Researcher: The target is the small subunit of an archaeal phosphomevalonate dehydratase: MKGRMINQGKVRAEAIVSREPLGFYGGVNAKTGIVIEKGHELEGKCVTGKVLVFPCGKGSTVGSYVIYGLAKNGVGPAAIINRETETIVATGVILADVPCVDGINIDVINTGDMLEIDAQAGRVDKIKTCILTRRVEQSSSQH

The starting nanobody, numbered sequentially along its chain, is: DVQLQASGGGSVQAGGSLRLSCVASQNVFSFILMGWYRQVPGSQRERVALILDDNTFYAGSVEGRFTISRDNAKNSIYLQMNNLKPEDSAVYYCRALNGGSYWGQGTQVTVSS

Structure prediction before any mutation:
């Protein structure tokens, strides 16, 4: 997949996907990396070390500092992928030095997908997870 | 349309100082984020110093030696670089963000042993 570089970096990590917008101020705990927004589809999930995939940010401009705090506390995402990265998230990932690409069709990305990102090239690729594939094949052999 | 012009690079001996300037085509307080990056040949640009609101942020390798500042009257940001080391040698770029991301042209800094 090809998109726009928001902030450079290369990473390979597992995706965690939200289909709804994500707010950082009041929505993600900067000390734990846990999504705390009541009723959000990722509520209770940890974003630490994941490729965090969501359509766009929402909420307060303080959210840029929450993204920075996540990184400084060592609990932030490994990268951020958006359909459209708005200024709050863009400022946050630049401040935190978190790889970020937007303009991506996130509908084809699912939680648990292994992603390879080259943000300088604007590239986001799904890669095969051989261990998970082998477990699924073994489990489904009775179909 | 935002234009950024960086200047003030040059050659200095280790322990010396330089001041980089970046002039914007519009008021520098109209940007959400501004800062300085540097690049050595064969590497990606790396963050050096950022200014957001009244807060400054520095790479660990330059903290205590470099200072970023703004001057609204001159539509400029600056990077004061003190106690320069050979590893600070790079092309330095300024950046601004206000909806789009804009880059200045580079200015070369060379620090001799």
């Amino acid at each position: 997949m090809k998109g726009r570089m928001i902030n450079q970096g290369k990473v390979r990590a597992e995706a965690i996907v939200s289909r709804e917008p994500l707010g950082f101020y009041g929505g993600v705990n900067a000390k734990t990396g846990i999504v705390i927004e009541k009723g959000h589809e990722l509520e209770g999930k940890c974003v630490t070390g994941k490729v965090l995939v969501f359509p766009c940010g929402k909420g307060s401009t303080v959210g840029s500092y929450v993204i920075y705090g996540l990184a400084k506390n060592g609990v932030g995402p490994a990268a951020i992928i958006n359909r459209e990265t708005e200024t709050i998230v863009a400022t946050g990932v630049i401040l935190a030095d978190v790889p970020c690409v937007d303009g991506i069709n996130i509908d084809v990305i699912n939680t648990g997908d292994m992603l390879e990102i080259d943000a300088q090239a604007g590239r986001v690729d799904k890669i095969k997870t051989c261990i998970l594939t082998r477990r699924v094949e073994q489990s489904s052999s009775q179909h | 349309d935002v234009q950024l012009q960086a200047s003030g690079g040059g050659s200095v001996q280790a322990g010396g100082s330089l001041r980089l300037s970046c002039v914007a085509s519009q008021n520098v307080f109209s940007f959400i984020l501004m800062g300085w990056y540097r690049q050595v040949p064969g590497s990606q640009r790396e963050r050096v110093a950022l200014i957001l609101d009244d807060n400054t942020f520095y790479a660990g390798s330059v903290e205590g030696r470099f200072t970023i500042s703004r001057d609204n009257a001159k539509n400029s940001i600056y990077l004061q670089m003190n106690n320069l080391k050979p590893e600070d040698s790079a092309v330095y770029y300024c950046r601004a963000l206000n909806g789009g991301s804009y880059w200045g042209q580079g200015t070369q800094v060379t620090v001799s042993s």

Modeller: All structures and binding outcomes here are predictions, untested by experiment.

Researcher: The first step makes p.Leu52His and p.Phe57His in the nanobody's CDR2. Leu52 rests against target Tyr65 and Thr91, and Phe57 against target Tyr68 and Leu95. Is the predicted effect on affinity enhancing, neutral or detrimental?

Modeller: Strongly detrimental, with no reliable pose. Polar histidines may suit this largely hydrophobic helical surface poorly.

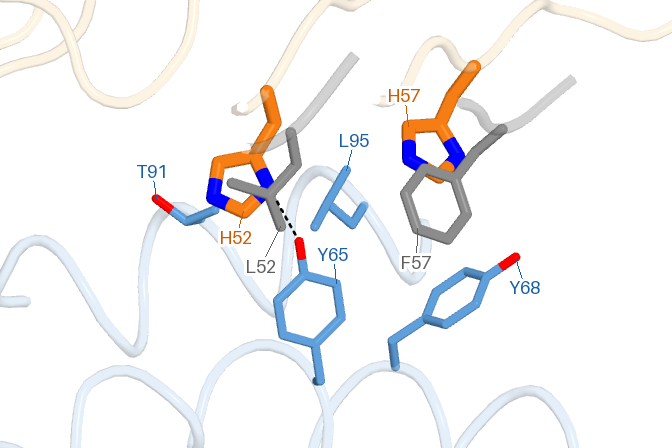
p.Leu52His and p.Phe57His beside target Tyr65, Tyr68, Thr91 and Leu95, with old side chains gray, new ones orange and target residues blue. Only one of the repeated predictions is pictured each time, with dashes for its possible hydrogen bonds; a bond that most other predictions lack is treated as absent in the text.

Researcher: Next, p.Leu52Tyr with p.Asn55Trp, where CDR2's Asn55 hydrogen-bonds to target Tyr65. Which is predicted to bind more tightly, variant or starting design?

Modeller: The starting design, by far. The variant finds no convincing placement, perhaps because two large rings crowd that tyrosine.

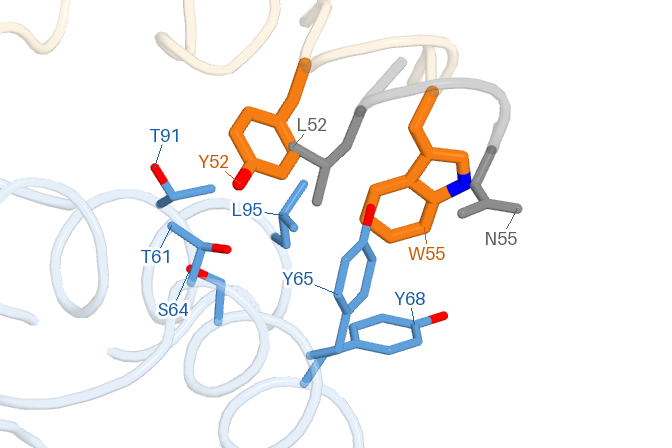
p.Leu52Tyr and p.Asn55Trp near target Tyr65, Tyr68, Thr91 and Leu95.

Researcher: In CDR3, p.Leu97Phe replaces a leucine touching target Ala90 and Thr91. Is it likely to gain or lose affinity?

Modeller: Likely to gain, so it becomes the working design. Phe97 contacts target Ala90 and Ile94, its broader ring probably covering more of that nonpolar patch.

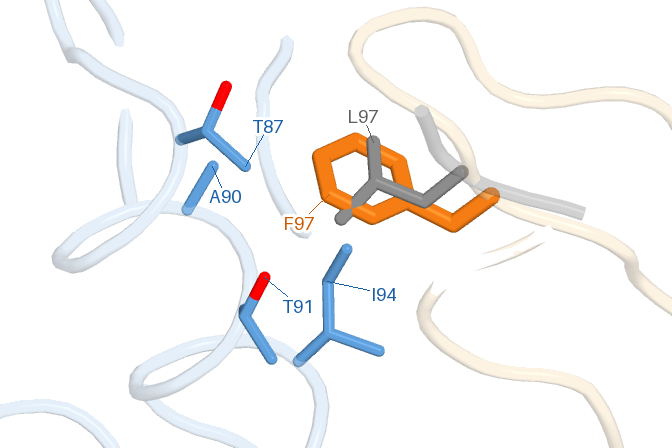
p.Leu97Phe with target Thr87, Ala90, Thr91 and Ile94.

Researcher: Now p.Leu52Pro with p.Asp53His. Leu52 meets target Tyr65, Thr91 and Leu95, and both its backbone and Asp53 hydrogen-bond to that tyrosine. Does the modelled complex tighten or loosen?

Modeller: It loosens greatly and has no dependable pose. Proline lacks a backbone NH and may distort CDR2, though the histidine could contribute.

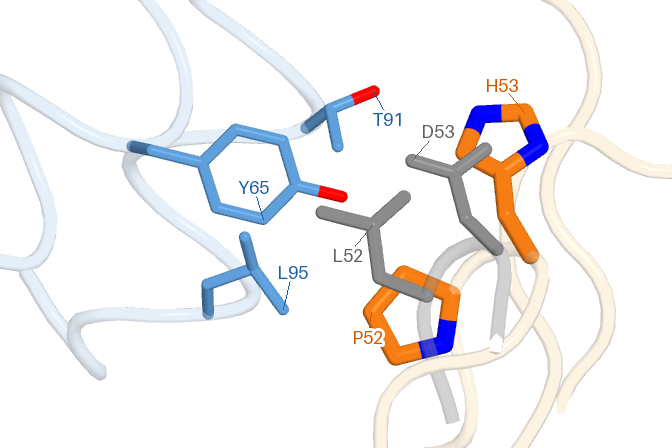
p.Leu52Pro and p.Asp53His beside target Tyr65, Thr91 and Leu95.

Researcher: How does p.Leu52Phe alone, at that same spot, stack up against the working design on predicted binding?

Modeller: Behind it. Phe52 touches the same target residues but loses the backbone hydrogen bond, suggesting that shape matters as well as hydrophobicity.

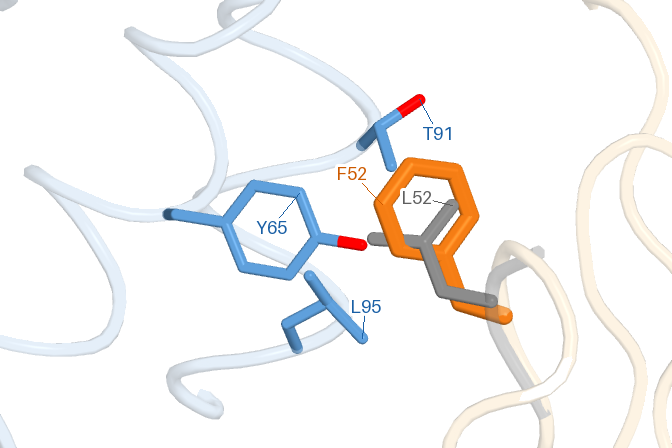
p.Leu52Phe against target Tyr65, Thr91 and Leu95.

Researcher: Take p.Asp53Glu with p.Phe57Arg. Asp53 bonds to target Tyr65, while Phe57 lies against target Tyr65, Tyr68 and Leu95. How would you classify the predicted effect?

Modeller: Detrimental. Glu53 keeps the bond, and Arg57 forms a salt bridge with target Asp97 and hydrogen bonds to the target backbone at Leu95 and Ala96. But the tyrosine packing at 57 disappears, and framework Arg45 and Arg47 lose hydrogen bonds. The gains apparently fail to cover the losses.

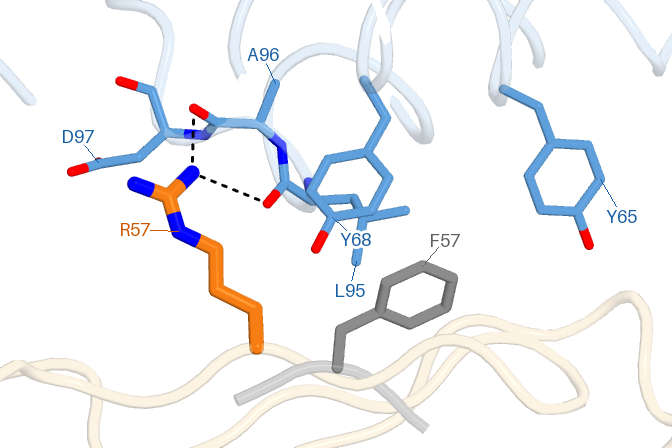
p.Phe57Arg with target Tyr65, Tyr68, Leu95, Ala96 and Asp97.

Researcher: Then p.Leu52Ile, again beside target Tyr65, with p.Gly99Lys, at a CDR3 position lacking any stable contact. Which should bind more tightly, variant or working design?

Modeller: The working design is predicted to. Lys99 makes a backbone hydrogen bond with target Arg4, but Ile52 and Asp53 both lose target Tyr65. Isoleucine's earlier branching may be responsible, though the mutations aren't separated.

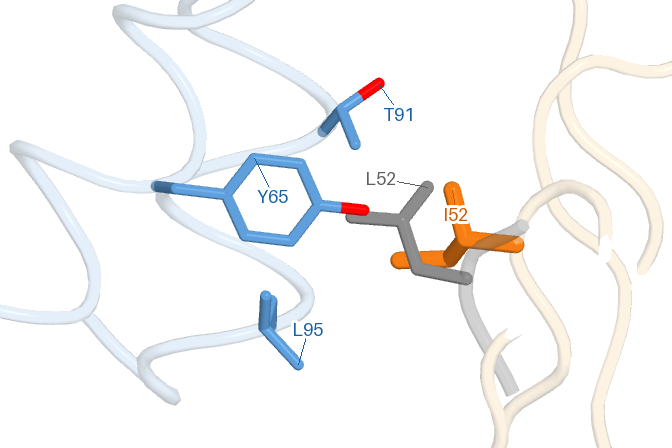
p.Leu52Ile beside target Tyr65, Thr91 and Leu95.

Researcher: CDR1's Leu33 touches target Ile94, and CDR2's Leu50 touches target Leu95. Is affinity likely to rise or fall with p.Leu33Phe and p.Leu50Val?

Modeller: Likely to fall sharply, with no credible pose. Enlarging one leucine while shortening the other may spoil a snug fit.

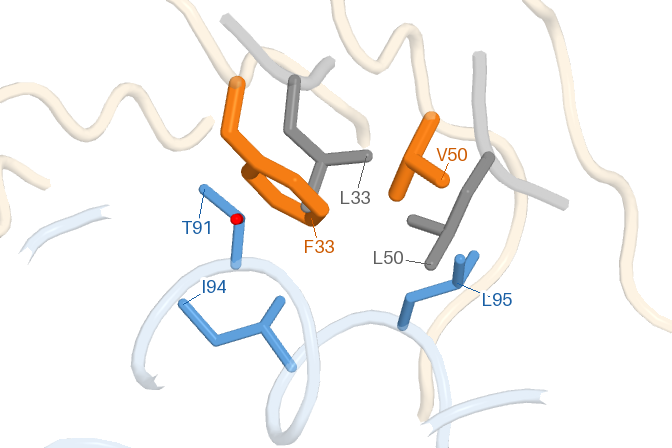
p.Leu33Phe and p.Leu50Val near target Thr91, Ile94 and Leu95.

Researcher: Do p.Leu33Trp, at that contact with target Ile94, and p.Gly99Thr, at the unengaged glycine, tighten or loosen the modelled complex?

Modeller: They loosen it greatly, leaving the pose uncertain. Both rings tried at 33 fare badly, hinting at limited room, but neither comes alone.

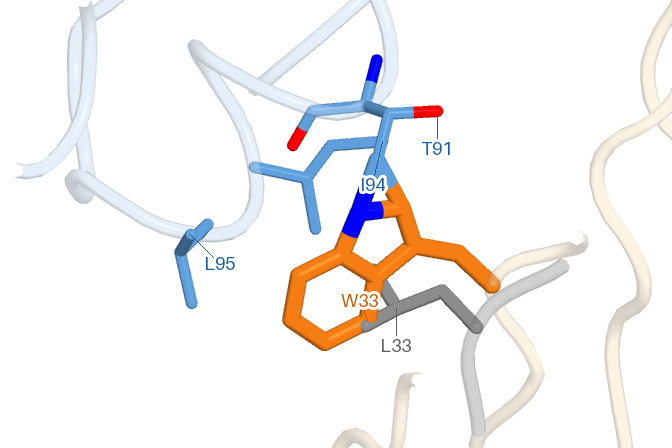
p.Leu33Trp near target Thr91, Ile94 and Leu95.

Researcher: Where does p.Asp53Glu alone, changing the hydrogen-bond partner of target Tyr65, stand on predicted binding?

Modeller: Roughly level, and the working design keeps Asp53. The longer carboxylate side chain preserves the bond, which points to Arg57 as the earlier pair's problem.

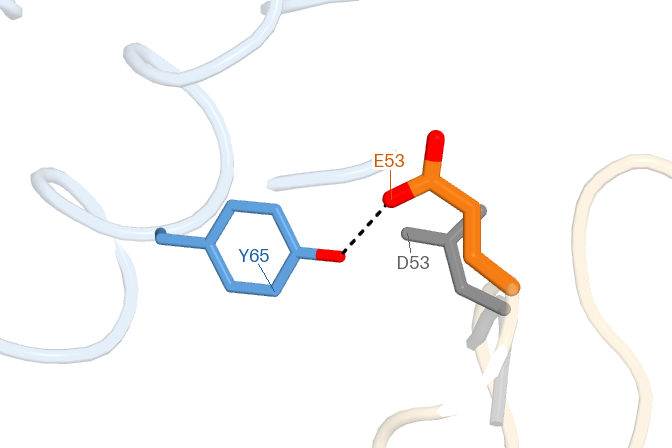
p.Asp53Glu with target Tyr65.

Researcher: p.Leu52Ala trims the side chain lying against target Tyr65, Thr91 and Leu95. Is that predicted to be enhancing, neutral or detrimental?

Modeller: Detrimental. Ala52 only grazes the tyrosine; a methyl group seems too short to fill the space.

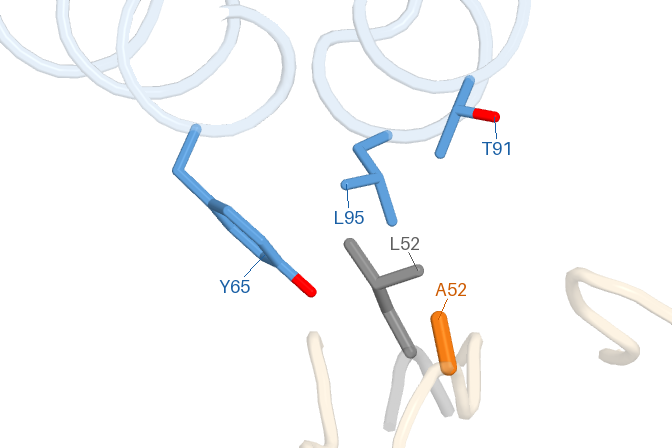
p.Leu52Ala beside target Tyr65, Thr91 and Leu95.

Researcher: Consider p.Leu50Tyr with p.Ser101Glu. Leu50 contacts target Leu95, while CDR3's Ser101 has no lasting partner. Which design is the tighter predicted binder?

Modeller: The working design, by a wide margin. The variant cannot be placed confidently. Tyrosine may be too bulky here, although the added charge could matter too.

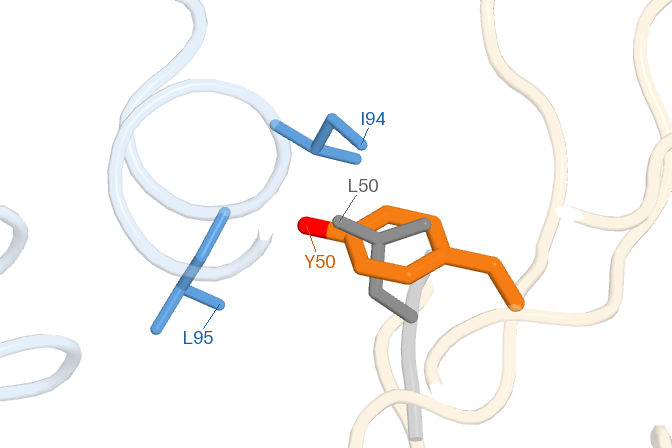
p.Leu50Tyr near target Ile94 and Leu95.

Researcher: In CDR3, Arg95 leans on target Ile94, and Phe97 on target Ala90 and Ile94. Are p.Arg95Glu and p.Phe97Leu likely to gain or lose affinity?

Modeller: Likely to lose a great deal, with no trustworthy pose. The starting design docks with Leu97, so the shorter, oppositely charged Glu95 is the main suspect.

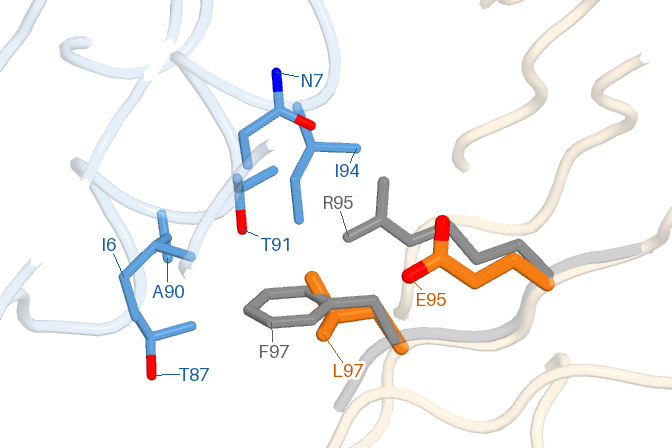
p.Arg95Glu and p.Phe97Leu, overlaid on the earlier pose, near target Ile6, Ala90, Thr91 and Ile94.

Researcher: In the model, does p.Gly99Tyr, adding a ring where there is no regular contact, tighten or loosen the complex?

Modeller: It loosens it, although Tyr99 reaches target Thr87. The contacts don't explain this; perhaps the loop needs glycine's flexibility.

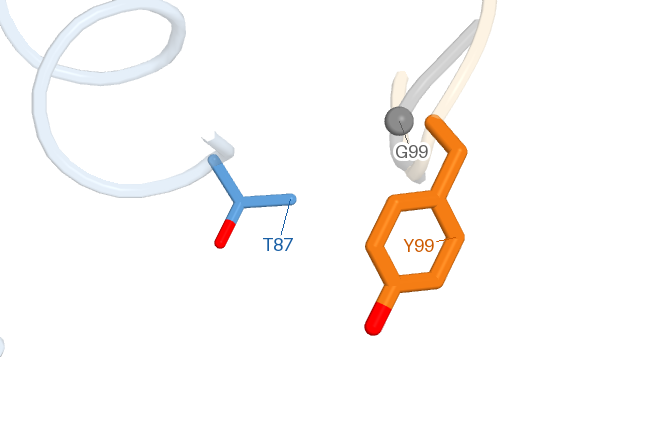
p.Gly99Tyr with target Thr87.

Researcher: How do p.Leu50Ile, next to target Leu95, and p.Gly99Leu, at that same glycine, stack up on predicted binding?

Modeller: Behind the working design. Ile50 keeps its contact, and Leu99 just brushes target Arg4 and Thr87. Losing glycine may again be the cost, but isoleucine isn't cleared.

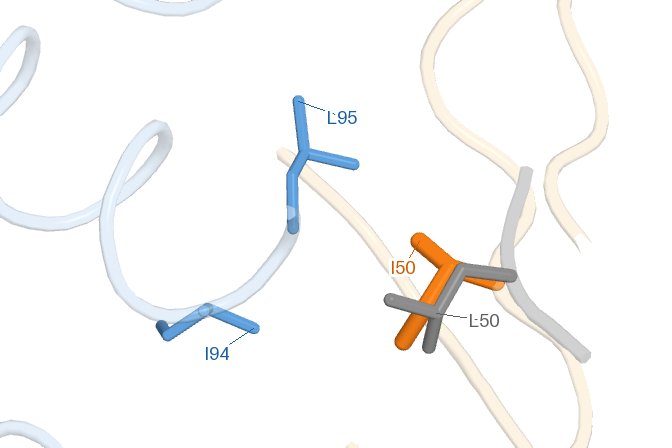
p.Leu50Ile near target Ile94 and Leu95.

Researcher: Now p.Phe29Ser with p.Phe57Asn. CDR1's Phe29 has no consistent contact, whereas Phe57 meets target Tyr65, Tyr68 and Leu95. How do you classify the predicted effect?

Modeller: Enhancing, and both mutations enter the working design. Ser29 stays unengaged, while Asn57 touches target Leu95 and hydrogen-bonds to its backbone. Framework Arg47 trades its bond to that backbone for a salt bridge with target Asp97, and Gln44 reaches target Gln120. Asn55 now packs against target Tyr65 instead of hydrogen-bonding. A compact amide may let the interface settle better, but neither mutation can claim sole credit.

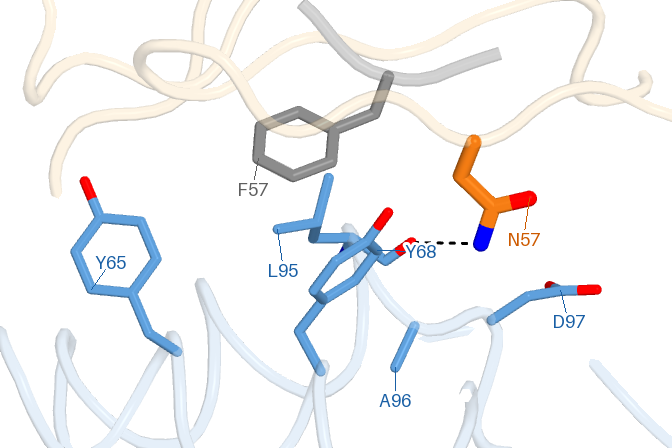
p.Phe57Asn with target Tyr65, Tyr68, Leu95, Ala96 and Asp97.

Researcher: Which design is best overall?

Modeller: The one carrying p.Phe29Ser, p.Phe57Asn and p.Leu97Phe, whose predicted interface is confident and far better than the start: DVQLQASGGGSVQAGGSLRLSCVASQNVSSFILMGWYRQVPGSQRERVALILDDNTNYAGSVEGRFTISRDNAKNSIYLQMNNLKPEDSAVYYCRAFNGGSYWGQGTQVTVSS

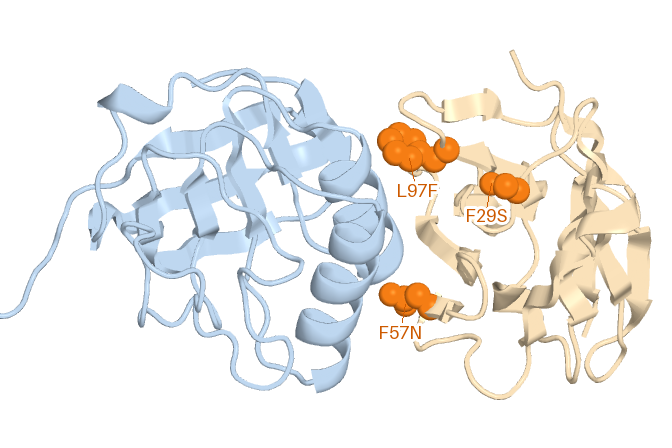
The final complex, with the target pale blue, the nanobody pale orange and side chains differing from the start as orange spheres.

Researcher: What does this target want from a binder?

Modeller: The predictions favor well-fitted hydrophobic cover for its helical Ala90, Thr91, Ile94 and Leu95, supplied by nanobody Leu33, Leu50, Leu52 and Phe97, with Arg95 alongside. Leucine at 52 beats both alanine and phenylalanine. Target Tyr65 and Tyr68 are met by nanobody Leu52, Asn55 and the Thr56 backbone, and either acidic residue serves at 53.

At the polar edge, they favor nanobody Arg47 facing target Asp97, Gln44 facing target Gln120, and Asn57, accompanied by Ser29, bonding to the target backbone. They discourage replacing the nanobody's Gly99 and, on evidence from paired mutations, rings at 33 or 50, proline at 52, arginine at 57 and glutamate at 95.